The target is a MoaD/ThiS family protein from Archaea, a family of small sulfur carriers with a ubiquitin-like fold. The binder is an antibody Fv, one heavy and one light variable domain, each numbered sequentially along the chain shown.

Target: MITVKVRILTGLKNKVGSDEVTLLFDKPVSIRRVLEAICEKFNLRNEDIFWFNILRPDLRIFVNGVDYLILGGLDAIIEQSCEIVLLGVSHGG
Starting binder: VH: EVQLLESGGGLVQPGGSLRLSCAASGITFDDKYMMYWVRQAPGKGLEWIGSIIVGFGVYTYYADSAKGRFTISRDNSKNTLYLQMNSLRAEDTAVYYCARMEGTTTLLRELWGQGTLVTVSS VL: DIQMTQSPSSLSASVGDRVTITCQASESVSIYNLAWYQQKPGKAPKLLIYRTSTLQSGVPSRFSGSGSGTDFTLTISSLQPEDFATYYCQQSSDDPSKPWTFGGGTKVEIK

Co-folded model of the target and the binder:
């Protein structure tokens, strides 16, 4: 059993209504699968997290403090219980 | 239906500049879209030049061959994307296409213009 | 940068033939980040398949895509006269700042 604690900071907090959610998986899963599970749990549309074929450019994902892109992107596998931070950032035009 | 039309190509000397336009019709440049430029040298394959993503901010990205010389911009009131090309070289000779990604993450559609030719020659 | 090597560079086939085009990446590519394009002479490329195997709306079912890791395949199950074109694979990245790369193309000629 893999426990994934997801801290949801600015950007999605209003749609989720919580600072934190705990997800349970019975096998290793990709970061993409974790994000899909968040969408399922909170009835979010994929467009609330994904922008076409990528993560929304204003969102960041850290797995135990490591940027998901360093880990190999959305296909990187979560093999052990961890903490994920989902952070919205602002980019002015 | 949505259509894209590139313009602004032509003959230019090395070191010169051109601005390409990609005008959209049948749609409004609004709060969320992704567009990009791809070029094709005569008789050669396709090369991505750069992208613009609008939504939750404005983000531009460039191929190494374009960084520092090319700039993507847009004018939403004119539904037009621009590619400003500076310090042009012979190897920039190509047909330049603009493309737009439409739809949702579950039903994707992609539209291309017909291209505009840029020739860089003495 | 990820290099995409297509095979063959050209082929000639009869109407009704099964045609297979392969694309090999220099590193692993997510199945979500692999696409196939068709380009006819004098025309812009047209997206056929995205996410390795999902047909773009309006693309005939004789086209299919498969693969994972570094090896990807486009198949035309029964070649038609209108399928004369050059085909390109294309990879992207979860990081939009990384370059998108295309294969060198495969020209399909109808006998």
């Amino acid at each position: 059993m893999i426990t994934v604690k997801v801290r949801i900071l600015t950007g999605l907090k209003n749609k989720v209504g919580s600072d934190e959610v705990t997800l349970l998986f019975d096998k290793p899963v990709s970061i993409r699968r974790v994000l899909e599970a968040i969408c399922e749990k909170f009835n979010l549309r994929n467009e609330d997290i994904f922008w076409f074929n990528i993560l929304r450019p204003d969102l960041r994902i850290f797995v135990n403090g490591v940027d998901y892109l360093i880990l190999g992107g959305l296909d990187a596998i979560i093999e052990q219980s961890c903490e994920i931070v989902l952070l919205g950032v602002s980019h002015g035009g | 239906e949505v259509q894209l039309l590139e313009s602004g190509g032509g003959l230019v000397q090395p070191g010169g500049s051109l601005r390409l336009s990609c005008a959209a019709s049948g749609i409004t440049f609004d709060d969320k879209y992704m567009m990009y430029w791809v070029r094709q040298a005569p008789g050669k394959g396709l090369e991505w030049i750069g992208s613009i993503i609008v939504g939750f901010g404005v983000y531009t990205y460039y191929a190494d061959s374009a960084k520092g010389r090319f700039t993507i911009s847009r004018d939403n009131s004119k539904n037009t994307l621009y590619l400003q090309m500076n310090s042009l070289r012979a190897e920039d000779t190509a047909v330049y296409y603009c493309a737009r990604m439409e739809g949702t993450t579950t039903l994707l559609r992609e539209l291309w213009g017909q291209g505009t030719l840029v020739t860089v020659s003495s | 940068d990820i290099q995409m090597t297509q095979s063959p560079s050209s082929l000639s086939a009869s109407v009704g033939d099964r045609v297979t085009i392969t694309c090999q990446a220099s590193e692993s590519v997510s199945i979500y980040n692999l696409a196939w394009y068709q380009q006819k002479p004098g025309k812009a490329p047209k997206l056929l398949i995205y996410r390795t195997s999902t047909l773009q709306s309006g693309v005939p079912s004789r086209f299919s895509g498969s693969g994972s890791g570094t090896d990807f395949t486009l198949t035309i199950s029964s070649l038609q006269p209108e399928d004369f074109a050059t085909y390109y694979c294309q990879q992207s990245s979860d990081d939009p700042s990384k370059p998108w790369t295309f294969g060198g193309g495969t020209k399909v000629e109808i006998k």

The site centers on a target loop carrying Trp51, Phe52, Ile54, Arg56, Pro57 and Asp58. Helix residues Arg32 and Leu69 and a second loop, Gly73 to Asp75, lie on the light chain's side. At the start, heavy Lys32, Ile53 and Phe56 pack on Trp51, while heavy Met101, Thr105 and Leu108 pack on Phe52. Light Asp94 forms a salt bridge with Arg32.

The structures here are modelled, and every verdict comes from computed interface scores, not from measured affinity. The starting design is the first reference.

What happens if heavy M34R and heavy L107E are made together? Met34, in CDR-H1, only grazes target Trp51 and Phe52; Leu107, in CDR-H3, has no steady contact.

Result: predicted binding is reduced, and the reference stays. Arg34 packs on Phe52, while Glu107 still touches nothing steadily. A likely reason is that Arg34 brings a charge to a greasy, aromatic patch without gaining a charged partner.

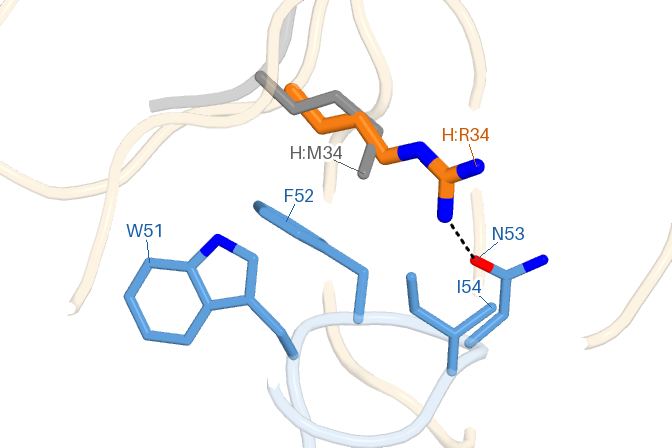
Heavy M34R near target Trp51, Phe52, Asn53 and Ile54, with the old side chain gray, the new one orange and target residues blue. Throughout, dashed lines are the polar contacts of just the one model drawn; only those that persist from model to model count as bonds in the text.

Can heavy G55R and heavy T105N help as a pair? Gly55, in CDR-H2, lightly touches target Pro57, and Thr105, in CDR-H3, packs on Phe52.

Result: predicted binding is unchanged, so the reference stays. Arg55 packs on Trp51 but sits near Arg45, a like charge. Asn105 packs on Asn46 instead of Phe52. Heavy Phe56 gains Pro57 while heavy Lys32 loses Trp51, so gains and losses may simply offset.

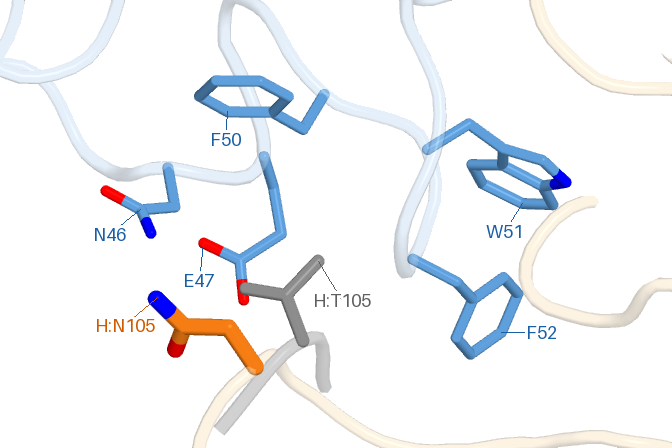
Heavy T105N near target Asn46, Glu47, Phe50, Trp51 and Phe52.

What if heavy G55R is instead joined by light S93G? Light Ser93, in CDR-L3, just brushes target Ile54.

Result: this mutant is predicted to bind more weakly than the reference, which is kept. Arg55 packs on Glu47, again close to Arg45, and Gly93 makes only faint contact with Asn53 and Ile54. Heavy Lys32 loses Trp51 and heavy Thr105 loses Phe52. Repulsion between the two arginines may contribute.

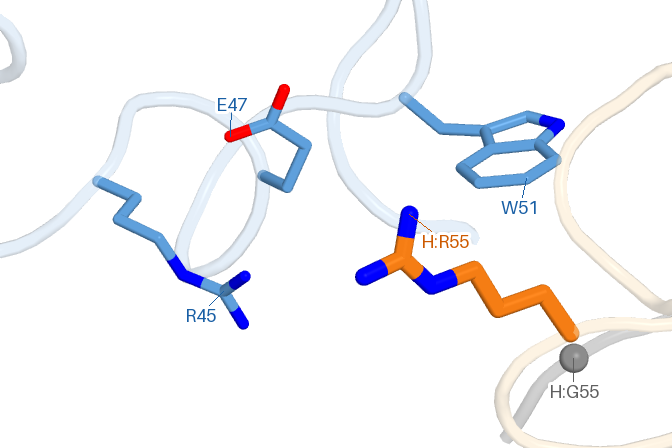
Heavy G55R near target Arg45, Glu47 and Trp51.

And all three changes at once, heavy G55R, heavy T105N and light S93G? The old residues touch Pro57, Phe52 and Ile54 respectively, only Thr105 firmly.

Result: predicted binding is reduced, and the reference holds. Asn105 now hydrogen-bonds to Asn46, packs on Asn46 and Phe50, and pairs backbone to backbone with Phe52. Arg55 packs on Trp51 near Arg45, and Lys32 again loses Trp51. Only S93G separates this mutant from the unchanged pair, which casts some suspicion on Gly93, but its faint contact with Ile54 offers no explanation.

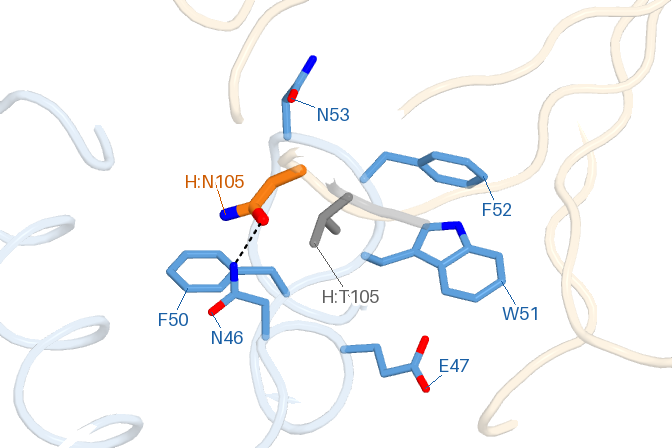
Heavy T105N near target Asn46, Glu47, Phe50, Trp51, Phe52 and Asn53.

How does proline fare at the same heavy position, in T105P, alongside light V29I? Thr105 packs on Phe52; light Val29, in CDR-L1, has no steady contact.

Result: predicted binding is greatly reduced, and the reference is kept. The model settles on no reliable placement for this mutant, so there are no new contacts to explain the drop.

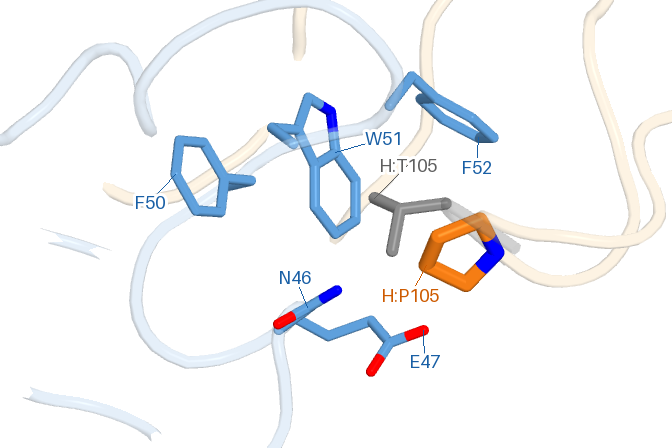
Heavy T105P laid onto the earlier design's pose, near target Asn46, Glu47, Phe50, Trp51 and Phe52.

Next come heavy M101L, heavy T105S and light S30E. Do they suit the site? Met101 and Thr105 both pack on Phe52, and light Ser30 hydrogen-bonds to Asp75.

Result: the mutant is predicted to bind far more weakly, leaving the reference in place. Its pose is again unreliable. One plausible cost is the negative charge of Glu30, introduced where Ser30 met the acidic Asp75, though the three changes cannot be separated.

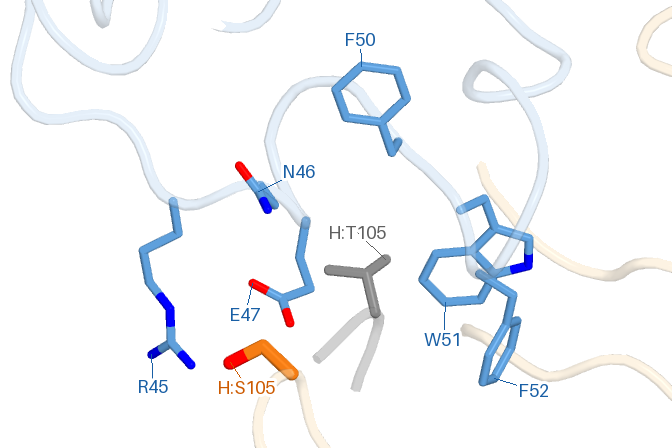
Heavy T105S laid onto the earlier design's pose, near target Arg45, Asn46, Glu47, Phe50, Trp51 and Phe52.

Would an aromatic ring at heavy 101 work, as M101F with light D95M? Met101 packs on Phe52, and light Asp95 packs on Leu69.

Result: there is a large predicted loss of binding, and the reference does not move. No dependable pose emerges, so the contacts cannot say which change is responsible.

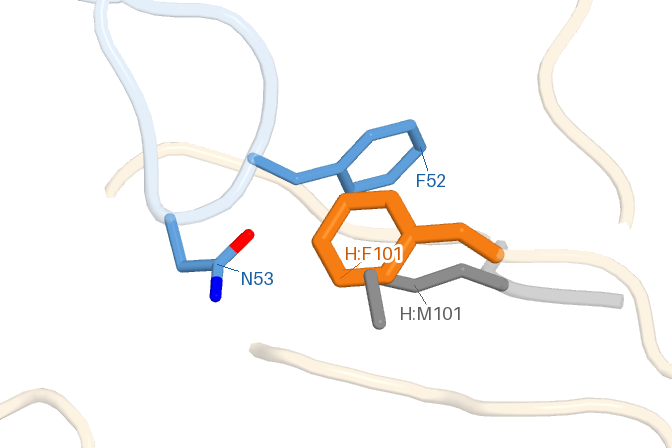
Heavy M101F laid onto the earlier design's pose, near target Phe52 and Asn53.

What do heavy F29S, heavy T105N and light S92W do together? Phe29, in CDR-H1, has no steady contact, Thr105 packs on Phe52, and light Ser92 grazes Asn53.

Result: predicted binding is improved, and this mutant becomes the reference. Asn105 hydrogen-bonds to Asn46, and its backbone bonds to Glu47. Ser29 stays out of contact, and Trp92 barely reaches Phe52. The polar contacts of Asn105 may help, but the same residue appears in earlier mutants that do not improve, so it cannot take sole credit.

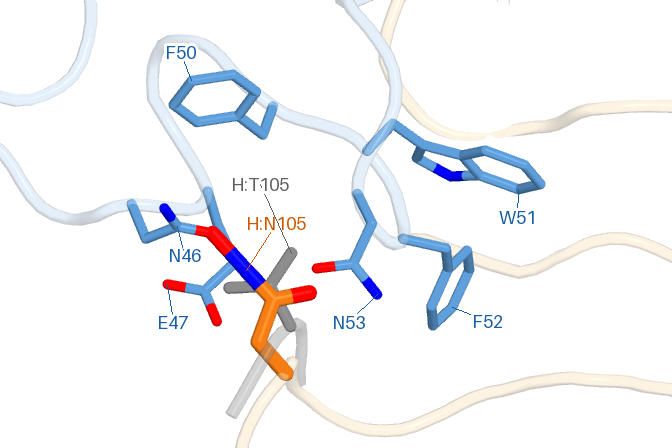
Heavy T105N near target Asn46, Glu47, Phe50, Trp51, Phe52 and Asn53.

On this new reference, what follows from heavy E102M and heavy L108I? Glu102 skims Phe52, while Leu108 packs on it.

Result: predicted binding is improved again, and both changes carry forward. Met102 still only skims Phe52 and Ile108 still packs there, perhaps because leucine and isoleucine are similarly sized and greasy. Elsewhere, heavy Met101 gains Trp51, and heavy Asn105 packs on Phe52 and hydrogen-bonds to the backbone of Phe50.

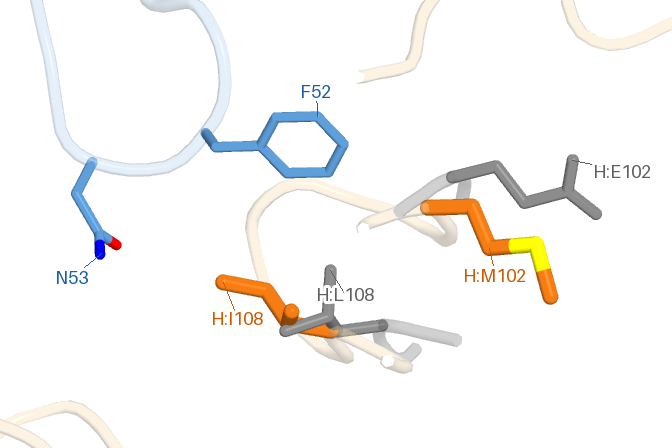
Heavy L108I and heavy E102M near target Phe52 and Asn53.

Can four changes, heavy F56W, Y59H and N105D with light D94N, be absorbed? Phe56 packs on Arg56 and Asp58, Tyr59 on Pro57. Asn105 bonds to Asn46 and to the Glu47 to Phe52 stretch; light Asp94 packs on Gly73 and Leu74 and bonds to the latter's backbone.

Result: predicted binding is greatly reduced, and the reference stays. Trp56 gains Trp51 and Pro57, His59 keeps Pro57, and Asn94 bonds to Arg32 and Asp75. Asp105 keeps only its bond to Asn46; its negative charge may be unwelcome near Glu47.

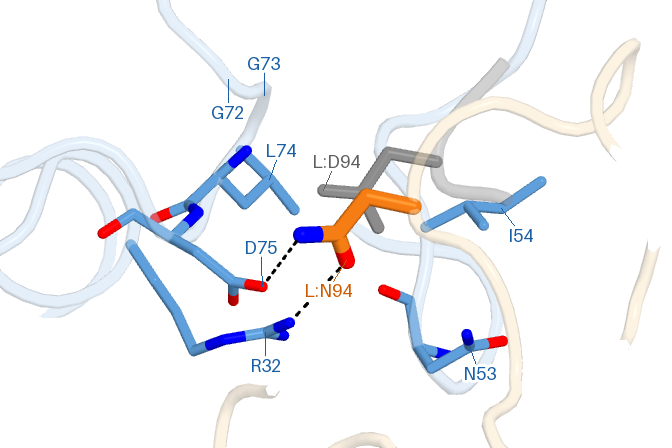
Light D94N near target Arg32, Asn53, Ile54, Gly72, Gly73, Leu74 and Asp75.

What if CDR-H2 takes heavy I53M, G55L and F56M, with light R51Q? Ile53 packs on Trp51, Gly55 brushes Trp51 and Pro57, and Phe56 packs on Arg56 and Asp58. Light Arg51, in CDR-L2, packs on and hydrogen-bonds to Asn53.

Result: the mutant is predicted to bind more weakly, so the reference remains. Met53 keeps Trp51 and Leu55 packs on Arg56 and Pro57, but Met56 and Gln51 hold their partners only loosely. Losing the aromatic ring at 56 may be part of the cost.

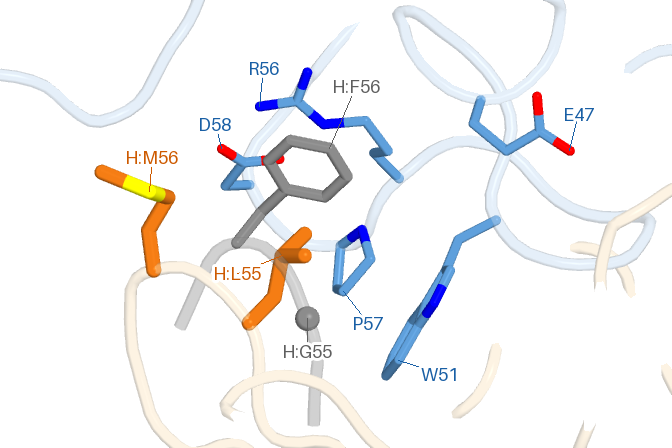
Heavy F56M and heavy G55L near target Glu47, Trp51, Arg56, Pro57 and Asp58.

Does a charge at heavy 56 pay, in F56D with heavy M101G and G103M? Phe56 packs on Arg56 and Asp58, Met101 on Trp51 and Phe52, and Gly103 grazes Phe52.

Result: predicted binding is greatly reduced, and the reference is retained. Asp56 gains a salt bridge with Arg56 but lies near the like-charged Asp58, which may undercut it. Gly101 only grazes Phe52, Met103 packs on Trp51 and Phe52, and Asn105 loses Glu47.

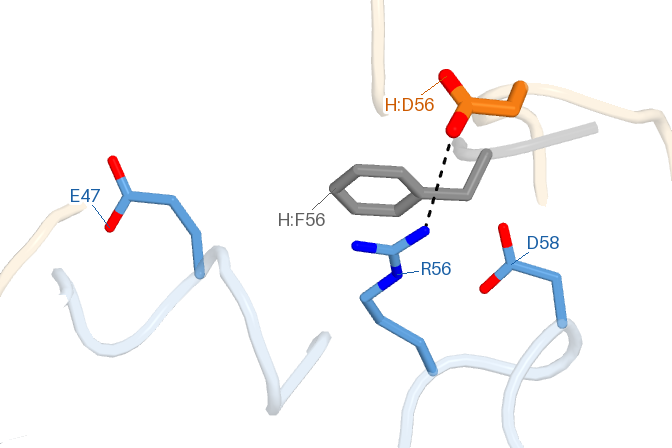
Heavy F56D near target Glu47, Arg56 and Asp58.

How do heavy Y33F and light I31T, Y32L and S93T behave? Heavy Tyr33 grazes Trp51 and Phe52, light Ile31 grazes Asp75, and light Ser93 grazes Ile54. Light Tyr32 packs on Arg32, and its backbone bonds to Asn53.

Result: a large predicted loss, with the reference unchanged. Leu32 keeps both of Tyr32's contacts; Phe33 and Thr93 touch lightly, and Thr31 not steadily. Light Ser30 loses its bond to Asp75, while light Asp94 moves close to that same residue, where like charges may repel.

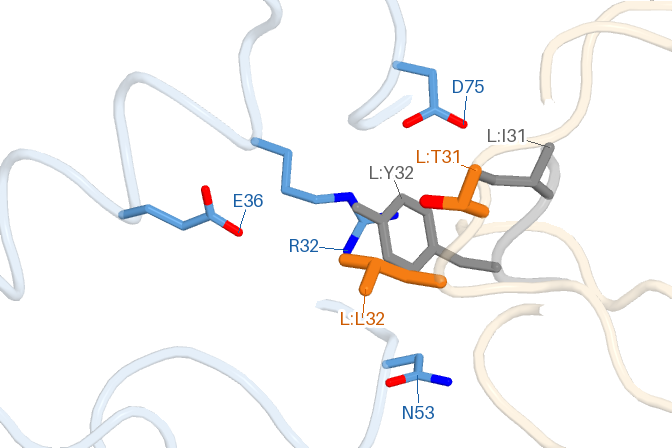
Light Y32L and light I31T near target Arg32, Glu36, Asn53 and Asp75.

What of heavy M101F and M102Q with light S93G? Met101 packs on Trp51 and Phe52; Met102 and Ser93 make only light contact, with Phe52 and Ile54.

Result: predicted binding is greatly reduced, and the reference stands. Phe101 keeps Phe52 but loses Trp51, Gln102 touches nothing steadily, and Gly93 still grazes Ile54. Asn105 loses its bonds to Asn46 and Glu47, perhaps because the bulkier Phe101 disturbs the loop.

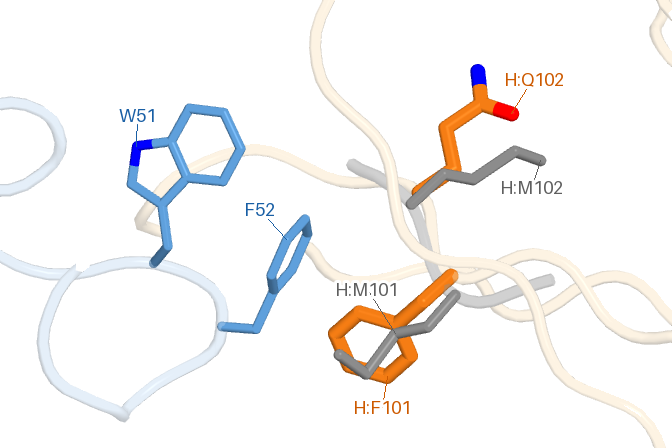
Heavy M101F and heavy M102Q near target Trp51 and Phe52.

Do heavy K32R, Y59F and N105D with light D94V fit? Lys32 packs on Trp51, Tyr59 on Pro57, and light Asp94 on Gly73 and Leu74, while Asn105 bonds along Asn46 to Phe52.

Result: the mutant is predicted to bind far more weakly, and the reference is kept. No reliable pose is available. As before, Asp105 would add a negative charge near Glu47, a possible but unproven cause.

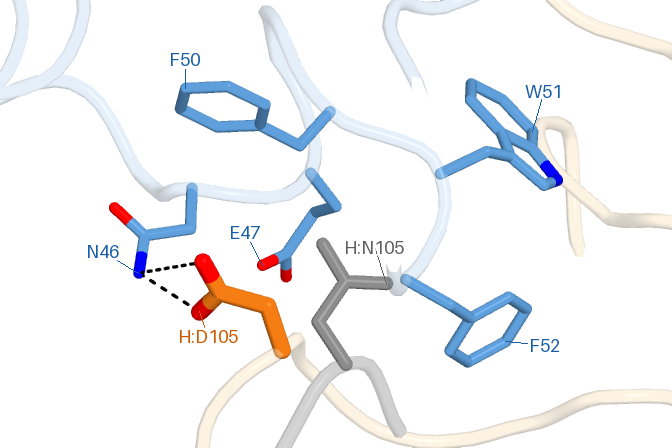
Heavy N105D near target Asn46, Glu47, Phe50, Trp51 and Phe52.

Is there room for more rings, with heavy I53F, Y59H and G103F? Ile53 packs on Trp51, Tyr59 on Pro57, and Gly103 grazes Phe52.

Result: predicted binding is reduced, and the reference holds. Phe53 packs on Trp51, Ile54 and Pro57, His59 on Pro57 and Asp58, and Phe103 on Phe52. Yet Met34 and Met101 lose Trp51, and Asn105 loses its bond to Asn46. The added bulk may crowd out established contacts.

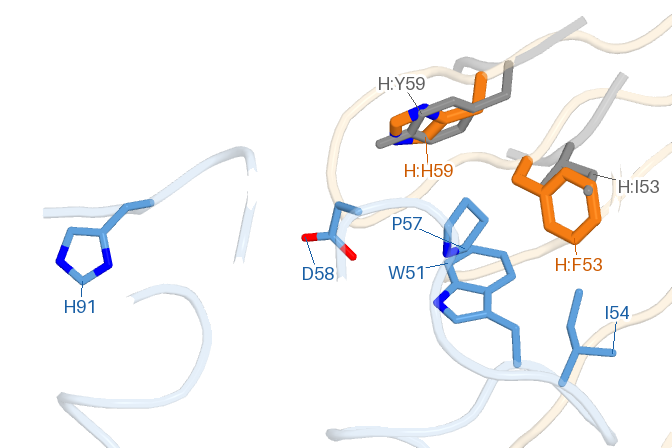
Heavy Y59H and heavy I53F near target Trp51, Ile54, Pro57, Asp58 and His91.

What do heavy G55R, M102E and L107E do with light S93G? Gly55 brushes Trp51 and Pro57, Met102 skims Phe52, Leu107 has no steady contact, and Ser93 grazes Ile54.

Result: predicted binding is improved, and this mutant becomes the reference. Arg55 still lies near Arg45, but it now forms a salt bridge with Asp48, hydrogen-bonds to the backbone of Glu47 and packs on Trp51. That opposite-charge partner, absent in the earlier Arg55 mutants, is a plausible reason. Glu102 and Gly93 touch only lightly, and Glu107 not steadily.

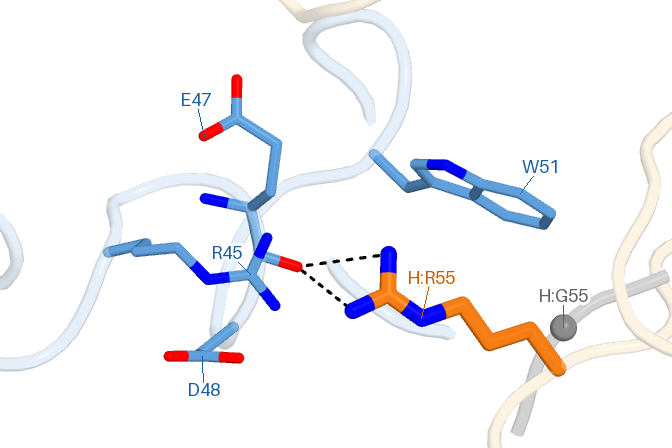
Heavy G55R near target Arg45, Glu47, Asp48 and Trp51.

Finally, what about heavy I53F, F56L and I108L with light P96N? Ile53 packs on Trp51 and Pro57, Phe56 on Arg56 and Asp58, and light Pro96 on Ile54, Leu55 and Pro57; Ile108 grazes Phe52 and Asn53.

Result: predicted binding is greatly reduced, and the reference stays. The pose is unreliable. Polar Asn96 may suit that greasy pocket poorly, but the four changes came together.

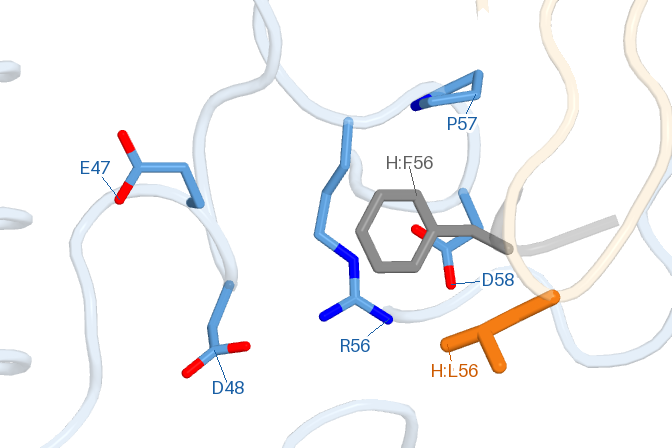
Heavy F56L laid onto the earlier design's pose, near target Glu47, Asp48, Arg56, Pro57 and Asp58.

The overall best is therefore the mutant that brought in Arg55 with its Asp48 salt bridge, and it is predicted to bind far more tightly than the start.

Final binder: VH: EVQLLESGGGLVQPGGSLRLSCAASGITSDDKYMMYWVRQAPGKGLEWIGSIIVRFGVYTYYADSAKGRFTISRDNSKNTLYLQMNSLRAEDTAVYYCARMEGTNTEIRELWGQGTLVTVSS VL: DIQMTQSPSSLSASVGDRVTITCQASESVSIYNLAWYQQKPGKAPKLLIYRTSTLQSGVPSRFSGSGSGTDFTLTISSLQPEDFATYYCQQWGDDPSKPWTFGGGTKVEIK

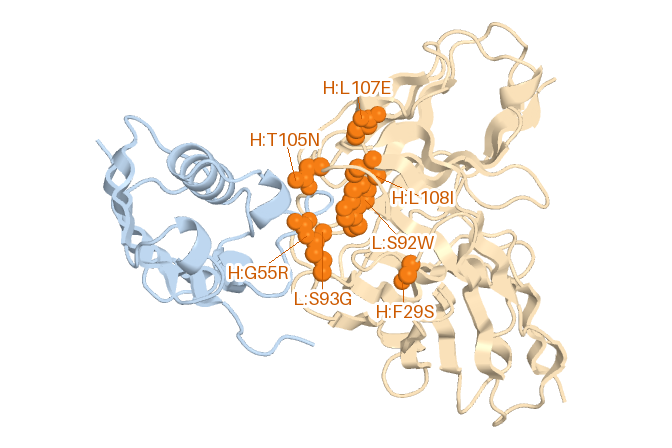
The whole final complex, with the target pale blue, the binder pale orange and the side chains that differ from the start as orange spheres.

What, then, does this target want from a binder? The predictions favor a greasy heavy-chain surface against Trp51 and Phe52: Met34, Ile53 and Met101 hold it in the best design, and every mutant that replaces one of them loses. Phe56, beside Arg56 and Asp58, and Tyr59, on Pro57, follow the same pattern, whatever the substitute. All those losses came in combinations, so no single position is proven essential.

Heavy 105 favors Asn, which bonds along the Glu47 to Asn53 stretch, although its results range from reduced to improved with its companions. Asp, Pro and Ser there appear only in large losses. Arg55 looks useful when it reaches Asp48, and doubtful when it has only Arg45 for charged company.

On the light chain, the predictions favor keeping Tyr32 by Arg32, Asp94 by Leu74, Asp95 by Tyr68 and Leu69, and greasy Pro96 against Ile54, Leu55 and Pro57. Light Gly93 and heavy Glu107 each appear in both losing and winning mutants, so neither is a rule. Avoid extra negative charge near Glu47 or Asp75, unpartnered positive charge near Arg45, and added bulk that displaces contacts already made.